Substitutions in a nanobody against OsmC

The starting design was a 120-residue nanobody (VHH) set against a largely helical surface of osmotically inducible protein OsmC from Flavobacteriales. All structures and binding effects described here came from computation rather than experiment.

Target sequence: MTITVKFDENNQIVPFSNEKKITINDSPFLLFLASAGMCAAYYAREFIQNRQLPLENVTIIETILYNNLTHMAENINIHVELPESFPVKYKNAIKSAIAGCTVKRHLSNPPSFEIETSLD

Starting nanobody sequence: QVQLQESGGGLVQPGGSLRLSCAASGSISSNDDMGWYRQTPGNQRELVATIDSDGNAVYADSLKGRFTISRENAENTVYLQMNSLKPEDTAIYYCKYLDYGGGYGPESYWGQGTQVTVSS

Backbone model:
């Protein structure tokens, strides 16, 4: 399963699945998976803009290894496609910046869940 | 929270040199950028230089190699060596700290600014 995250003409973060824009009307699980790629894009944008580099042709490709027997995502791979003009010396630095992604950090140390009901 | 303290600004004659420093304190991460921006009245802040935690620097094209950024990671301090100063370098110089490891996303912090005045 692949989610692609791009920047639009206003440098806003736009996620896609099967070339279709992911919107608030998509399933909550698809939105959850998209948030990982979007967070990576958010960190990439800050890194790139802090160096006055262009966002043109920057793409985040999120690949999810999904287990159809357990119905669980087992691996999320984030690949950042950078234009040929991007300085090679920053290739490792932008990877380190993206690794600070808040969504990834929460998945590595998840919050606890408590579910309660009431009648009103 | 991160506090930034700039120093080293002042009045200097054309052709002279200044060294700016900025000490960062508080919740400092190892996944960060430090840098210098400058601003003249009525204009947007413009990039002077940035430097990552590995010492890789980016300079604004207009500086023609007259400025050198460096950082001391043990002291969380960034320096700007400014040589061959010209009247057009007159501006308020701001330290910037960009943290990729905190909060709900990348967080930018700015110093209060230090005035550099180059006059004959």
């Amino acid at each position: 399963m692949t989610i692609t995250v791009k920047f639009d003409e206003n440098n806003q973060i736009v996620p896609f699945s099967n070339e279709k824009k992911i919107t608030i009307n998509d399933s909550p699980f698809l939105l959850f998976l998209a948030s990982a790629g979007m967070c990576a894009a958010y960190y990439a944008r800050e890194f790139i803009q802090n160096r006055q580099l262009p966002l043109e042709n920057v793409t985040i490709i999120e690949t999810i290894l999904y287990n159809n027997l357990t119905h669980m995502a087992e691996n999320i791979n984030i690949h950042v496609e950078l234009p040929e003009s991007f300085p090679v010396k920053y290739k490792n630095a932008i990877k380190s910046a993206i690794a600070g992604c808040t969504v990834k950090r929460h998945l590595s140390n998840p919050p606890s869940f408590e579910i309660e009901t009431s009648l009103d | 929270q991160v506090q930034l303290q700039e120093s080293g600004g002042g009045l200097v004659q054309p052709g002279g040199s200044l060294r700016l420093s900025c000490a960062a304190s508080g919740s400092i991460s190892s996944n960060d950028d430090m840098g210098w921006y400058r601003q003249t009245p009525g204009n947007q802040r413009e990039l002077v230089a940035t430097i990552d935690s590995d010492g890789n620097a980016v300079y604004a094209d207009s500086l023609k190699g007259r400025f050198t950024i460096s950082r001391e990671n043990a002291e969380n301090t960034v320096y700007l060596q400014m040589n061959s100063l010209k009247p057009e370098d007159t501006a308020i110089y701001y330290c910037k700290y960009l943290d990729y490891g905190g909060g709900y996303g990348p967080e930018s912090y700015w110093g209060q600014g230090t005035q550099v005045t180059v006059s004959s």

Residues are numbered sequentially along each chain, not by an antibody scheme. In the starting model, the target's N50 accepted or donated hydrogen bonds with the nanobody's D33 (CDR1), Y37 (framework) and K96 (CDR3), while T50 and L98 of the nanobody rested against it. D33 also formed a salt bridge with the target's R51. CDR2 ran alongside the target's K89 and Y90. In CDR3, Y100 lay against the target's Y43, F47 and A97, and P106 against its Y42, Y43 and E46. Each design was made from, and compared with, the best one so far, called the parent.

1. The substitution Y100->F in CDR3 was predicted to impair binding. Without the hydroxyl, the ring still touched the target's Y43, F47 and A97 and also reached E46, while the nanobody's T50 lost contact with the target's N50. These small shifts did not clearly explain the result, and the starting design remained the parent.

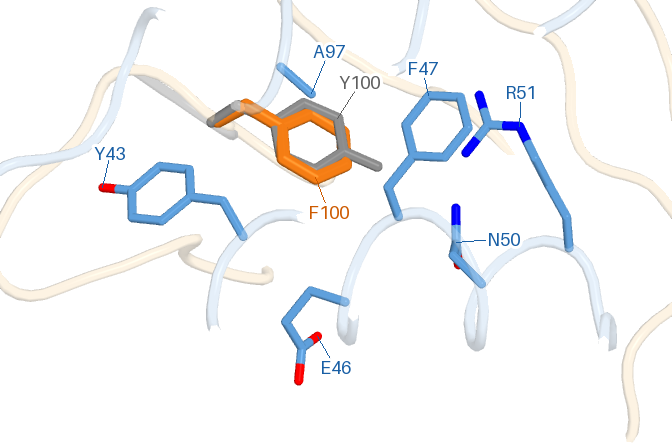
Y100->F, with the old side chain in gray, the new one in orange, and target residues including Y43, E46, F47 and A97 in blue. Here and below, any dashes link polar atoms that lie close in one sampled model; only those that persist from model to model count as bonds in the text.

2. In CDR2, V58->F was expected to enhance affinity. Valine had touched the target's R51 and Y90, with a backbone hydrogen bond to Y90. Phenylalanine gave up the Y90 contacts and lay against R51 and Q52 instead, and the nanobody's T50 now hydrogen-bonded to the target's N50. A flat ring can cover the long side chains of arginine and glutamine, which probably suited this patch better than a short branched group. F58 was carried forward.

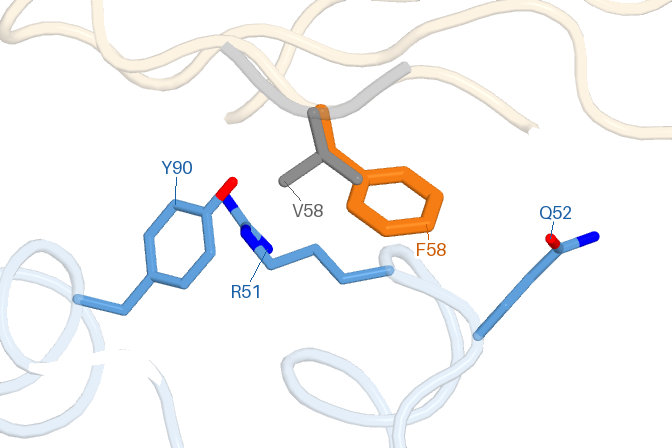
V58->F beside the target's R51, Q52 and Y90.

3. Combining A57->E in CDR2 with G102->E and P106->I in CDR3 was predicted to impair binding severely. In the parent, the A57 backbone had bonded to the target's K89 and Y90, the G102 backbone to its R105, and P106 had rested on its Y42, Y43 and E46. The variant could not be placed reliably on the target. Replacing glycine and proline can reshape a loop, but no single substitution could be blamed, and none was kept.

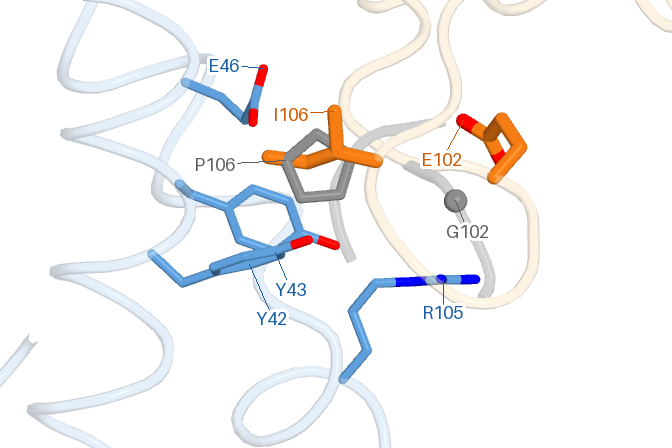
P106->I and G102->E near the target's Y42, Y43, E46 and R105.

4. Shortening a CDR3 side chain with L98->V was expected to reduce affinity. Leucine had spanned the target's E46 and N50, whereas valine reached only E46. The nanobody's S108 gained a hydrogen bond to E46, but its T50 lost the bond to the target's N50 and its F58 left the target's Q52. Valine was probably too short to fill the space, and the parent was retained.

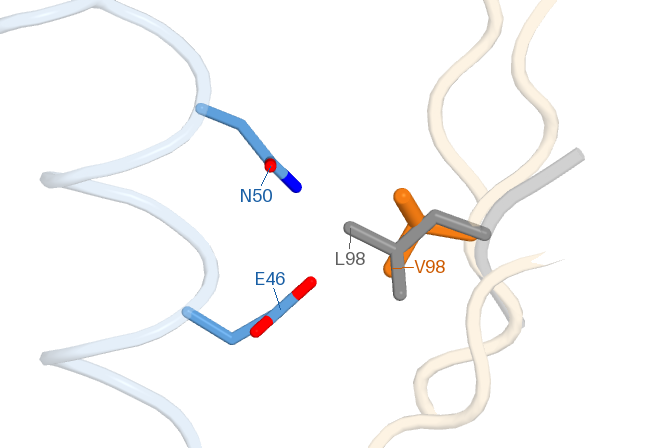
L98->V next to the target's E46 and N50.

5. L98->N, at the same position, was predicted to impair binding. Asparagine replaced leucine's contacts with a hydrogen bond to the target's N50, but the nanobody's D33, Y37 and T50 lost their bonds to that side chain. New framework contacts, from Y37 to the N50 backbone, R45 to the target's Q52 and L47 to its R51, did not compensate. Together with the valine result, this suggested that a nonpolar side chain of leucine's reach supported the polar network around N50. Leucine stayed.

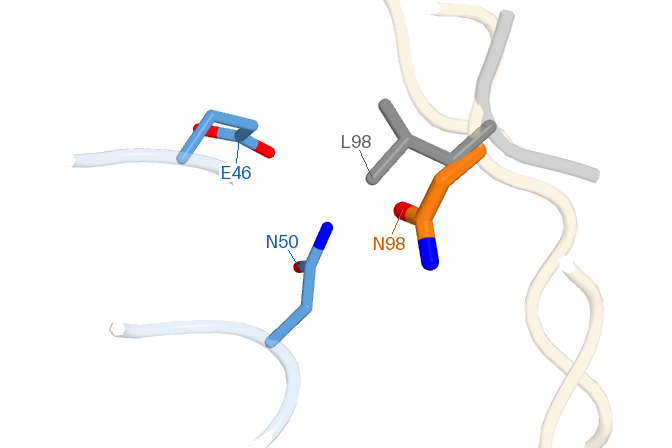
L98->N with the target's E46 and N50.

6. With D52->W in CDR2, binding was predicted to improve greatly. Aspartate had only grazed the target's R51, Y90 and A93, while tryptophan settled against F47, A93 and A97. Small alanines on a helix leave room for a large ring, and covering this nonpolar patch was the likely source of the gain. The nanobody's N31, N56 and Y100 also gained hydrogen bonds, to the target's S96, K89 backbone and F47 backbone respectively, although its K96 and G101 lost theirs to N50 and R105. This design became the parent.

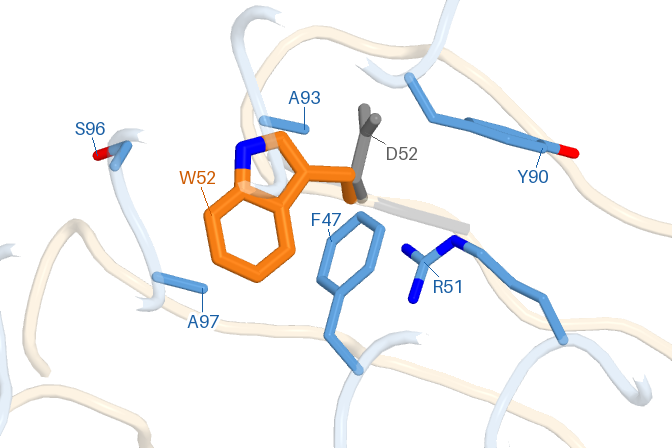
D52->W among the target's F47, R51, Y90, A93, S96 and A97.

7. D32->N in CDR1 left the expected affinity about the same. Neither side chain made lasting contact with the target, so removing the charge apparently mattered little. The neighboring N31 traded a hydrogen bond to the target's S96 for simple contact. The substitution was not adopted.

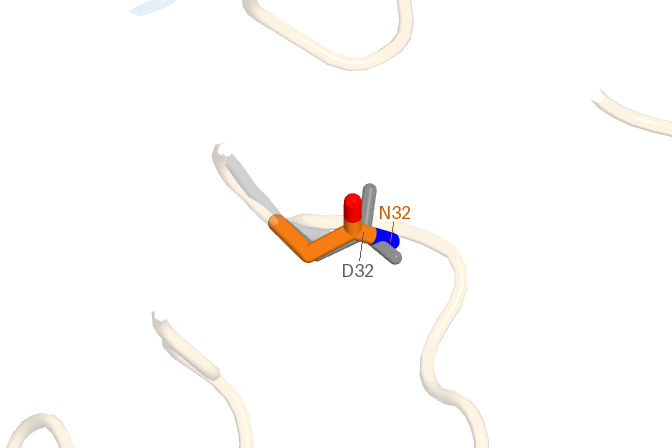
D32->N, with no target residue close enough to be drawn.

8. Y100->F, made now in the parent carrying F58 and W52, had no appreciable effect on predicted binding. Phenylalanine kept the ring contacts with the target's Y43, E46, F47 and A97 but lost tyrosine's hydrogen bond to the F47 backbone. That bond seemed to add little here. The contrast with design 1 showed that one substitution could fare differently in different parents. Tyrosine was retained.

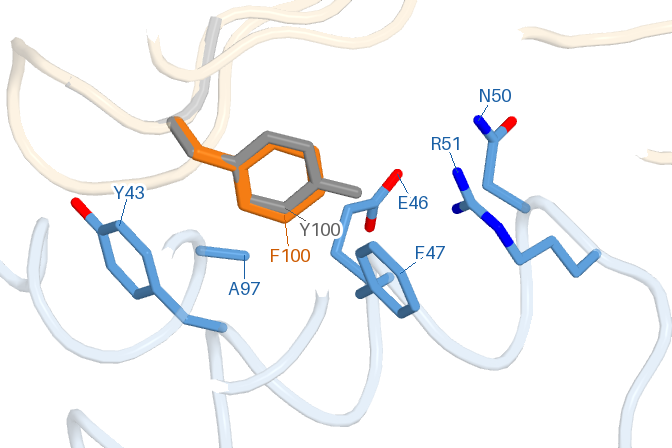
Y100->F against the target's Y43, E46, F47 and A97.

9. N31->L and D33->L in CDR1, together with D54->V in CDR2, were expected to reduce affinity sharply. N31 had hydrogen-bonded to the target's S96, D33 had engaged its N50 and R51, and D54 had just brushed its A93. No dependable bound arrangement emerged for the variant. Nonpolar side chains cannot replace hydrogen bonds or a salt bridge, a plausible cause, though the individual effects were not separated. The parent stood.

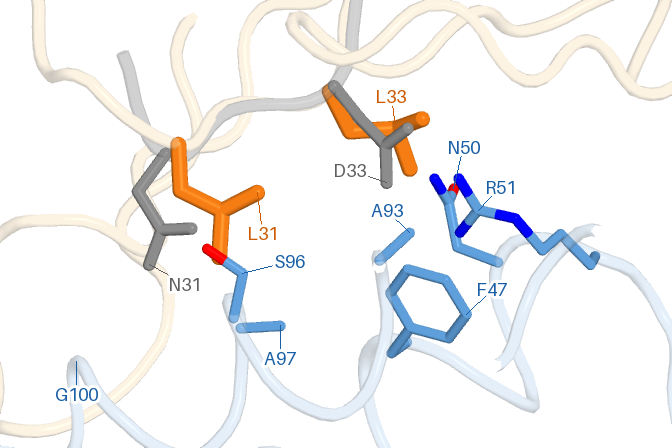
N31->L and D33->L, with the variant laid onto the parent's pose, near the target's N50, R51 and S96.

10. S53->T in CDR2, along with G102->Y and Y104->P in CDR3, was predicted to improve binding. Position 53 had no stable target contact before or after. The new Y102 only skimmed the target's R105, and P104 lay lightly near its Y42, Y43, T102 and R105. Elsewhere, the nanobody's K96 regained its hydrogen bond to the target's N50 and the G101 backbone its bond to R105, while G103 lost its bond to the target's T102. A change in loop shape or stiffness may have helped, but no substitution could be credited alone. All three were carried forward.

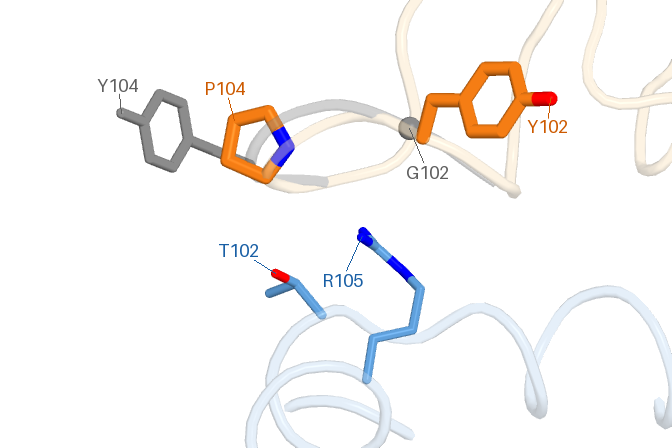
Y104->P and G102->Y near the target's T102 and R105.

11. The reversion W52->D was expected to reduce affinity by a large margin. Aspartate touched only the target's A93, losing tryptophan's contacts with F47 and A97. The nanobody's Y100 also lost its contact with the target's E46 and its bond to the F47 backbone. This mirrored design 6 and supported the idea that the patch favored a large nonpolar ring over a small charged group. W52 was kept.

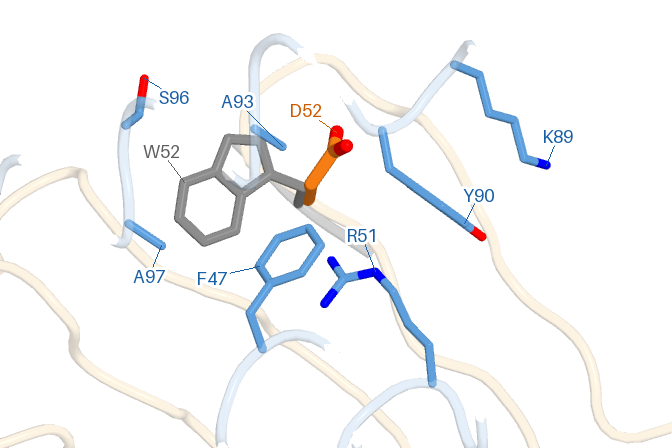
W52->D facing the target's F47, A93 and A97.

12. Predicted binding was impaired by F58->L in CDR2. Leucine still touched the target's R51 but not Q52, and the nanobody's N56 lost its hydrogen bond to the target's K89 backbone. Since valine had also fallen short of phenylalanine, nonpolar character alone seemed insufficient, and the ring's breadth probably mattered. The parent was unchanged.

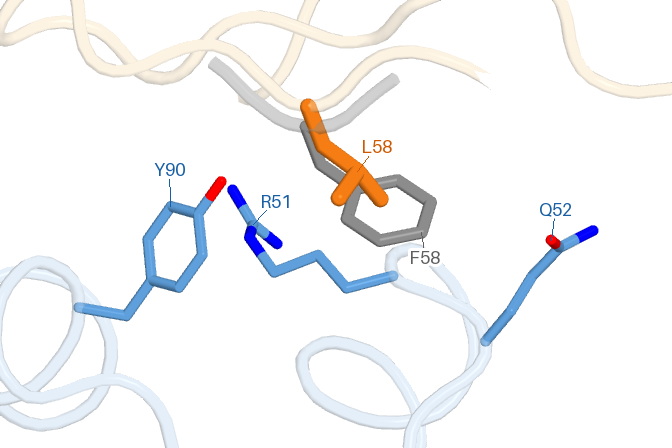
F58->L beside the target's R51, Q52 and Y90.

13. T50->D in CDR2 was expected to reduce affinity. Threonine had hydrogen-bonded to the target's N50 and leaned on R51. Aspartate kept the hydrogen bond and formed a salt bridge with R51, which looked favorable. However, burying a charge means stripping away its water, and the nanobody's D33 already paired with that arginine, so the cost may have exceeded the benefit. Threonine remained.

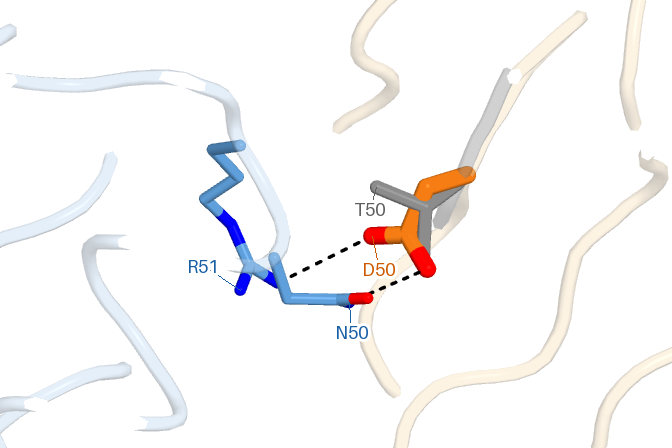
T50->D with the target's N50 and R51.

14. Y100->F, now in the parent from design 10, left predicted binding essentially unchanged. As in design 8, the ring stayed against the target's Y43, E46, F47 and A97, and only the hydrogen bond to the F47 backbone disappeared. The ring appeared to do most of the work in this background, and the parent kept its tyrosine.

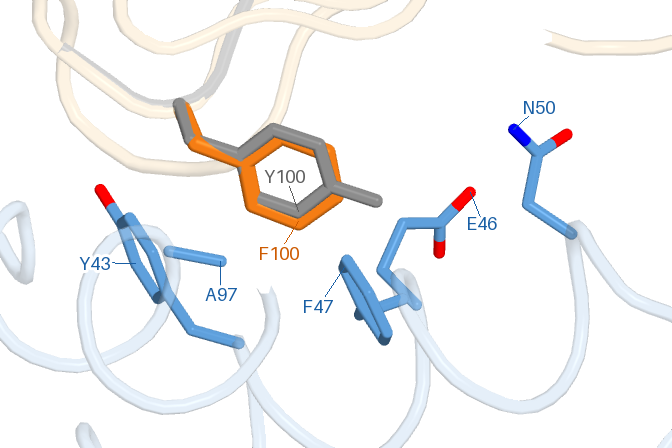
Y100->F amid the target's Y43, E46, F47, N50 and A97.

15. A design with D33->Y, F58->Y and P106->S, one in each CDR, was predicted to impair binding greatly. The original residues had engaged the target's N50 and R51, its R51 and Q52, and its Y42, Y43 and E46, respectively. The variant's position on the target was too uncertain to read contacts from. Losing the salt bridge or the proline could have contributed, and the effect of Y58 alone remained unknown. The design was set aside.

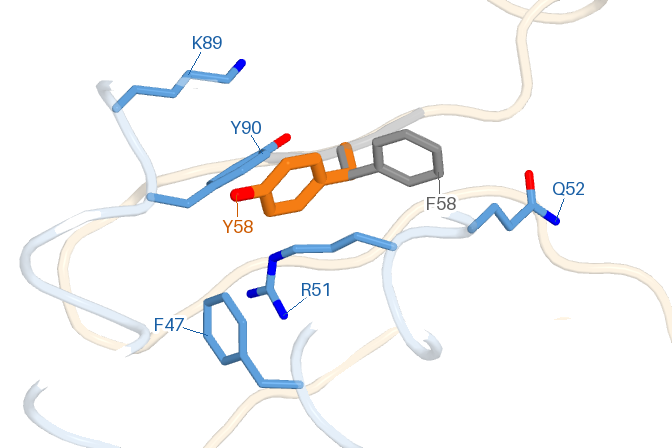
F58->Y, with the variant laid onto the parent's pose, near the target's R51, Q52 and Y90.

16. On its own, P106->A in CDR3 was expected to reduce affinity markedly. Alanine still touched the target's Y42, Y43 and E46 and even added a backbone hydrogen bond to Y43, while the nanobody's N56 lost its contacts with the target's K89. The local contacts did not account for so large a drop. Proline may have held the loop in shape and fitted the tyrosine rings more closely. It was retained.

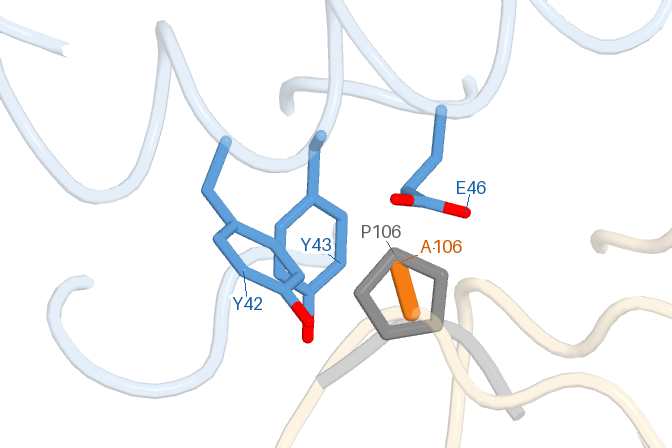
P106->A against the target's Y42, Y43 and E46.

Design 10 was the best overall, carrying D52->W, S53->T, V58->F, G102->Y and Y104->P. Its interface was modelled with confidence, and it was predicted to bind far better than the starting design.

Final nanobody sequence: QVQLQESGGGLVQPGGSLRLSCAASGSISSNDDMGWYRQTPGNQRELVATIWTDGNAFYADSLKGRFTISRENAENTVYLQMNSLKPEDTAIYYCKYLDYGYGPGPESYWGQGTQVTVSS

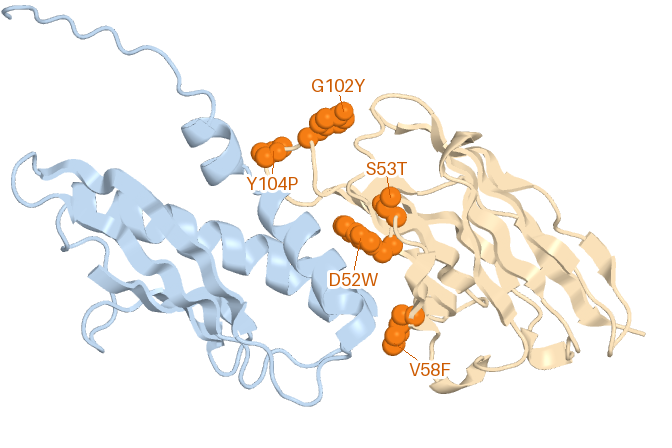
The whole final complex, with the target in pale blue, the nanobody in pale orange and the side chains that differ from the start as orange spheres.

For this target, the predictions favored rings at several binder positions: tryptophan at 52 over the target's F47, A93 and A97, phenylalanine at 58 across its R51 and Q52, and proline at 106 against its Y42, Y43 and E46. Position 100 held an aromatic ring, with tyrosine the safer choice although phenylalanine matched it in later parents. Around the target's N50 and R51, the predictions favored leucine at 98 and neutral threonine at 50, within a polar network that included the binder's D33, Y37 and K96. They argued against smaller side chains at 52, 58, 98 and 106, against aspartate at 50 or 52, and against the tested combinations that replaced D33 or P106. An added hydrogen bond or salt bridge was no guarantee of better predicted binding when it displaced a close-fitting side chain.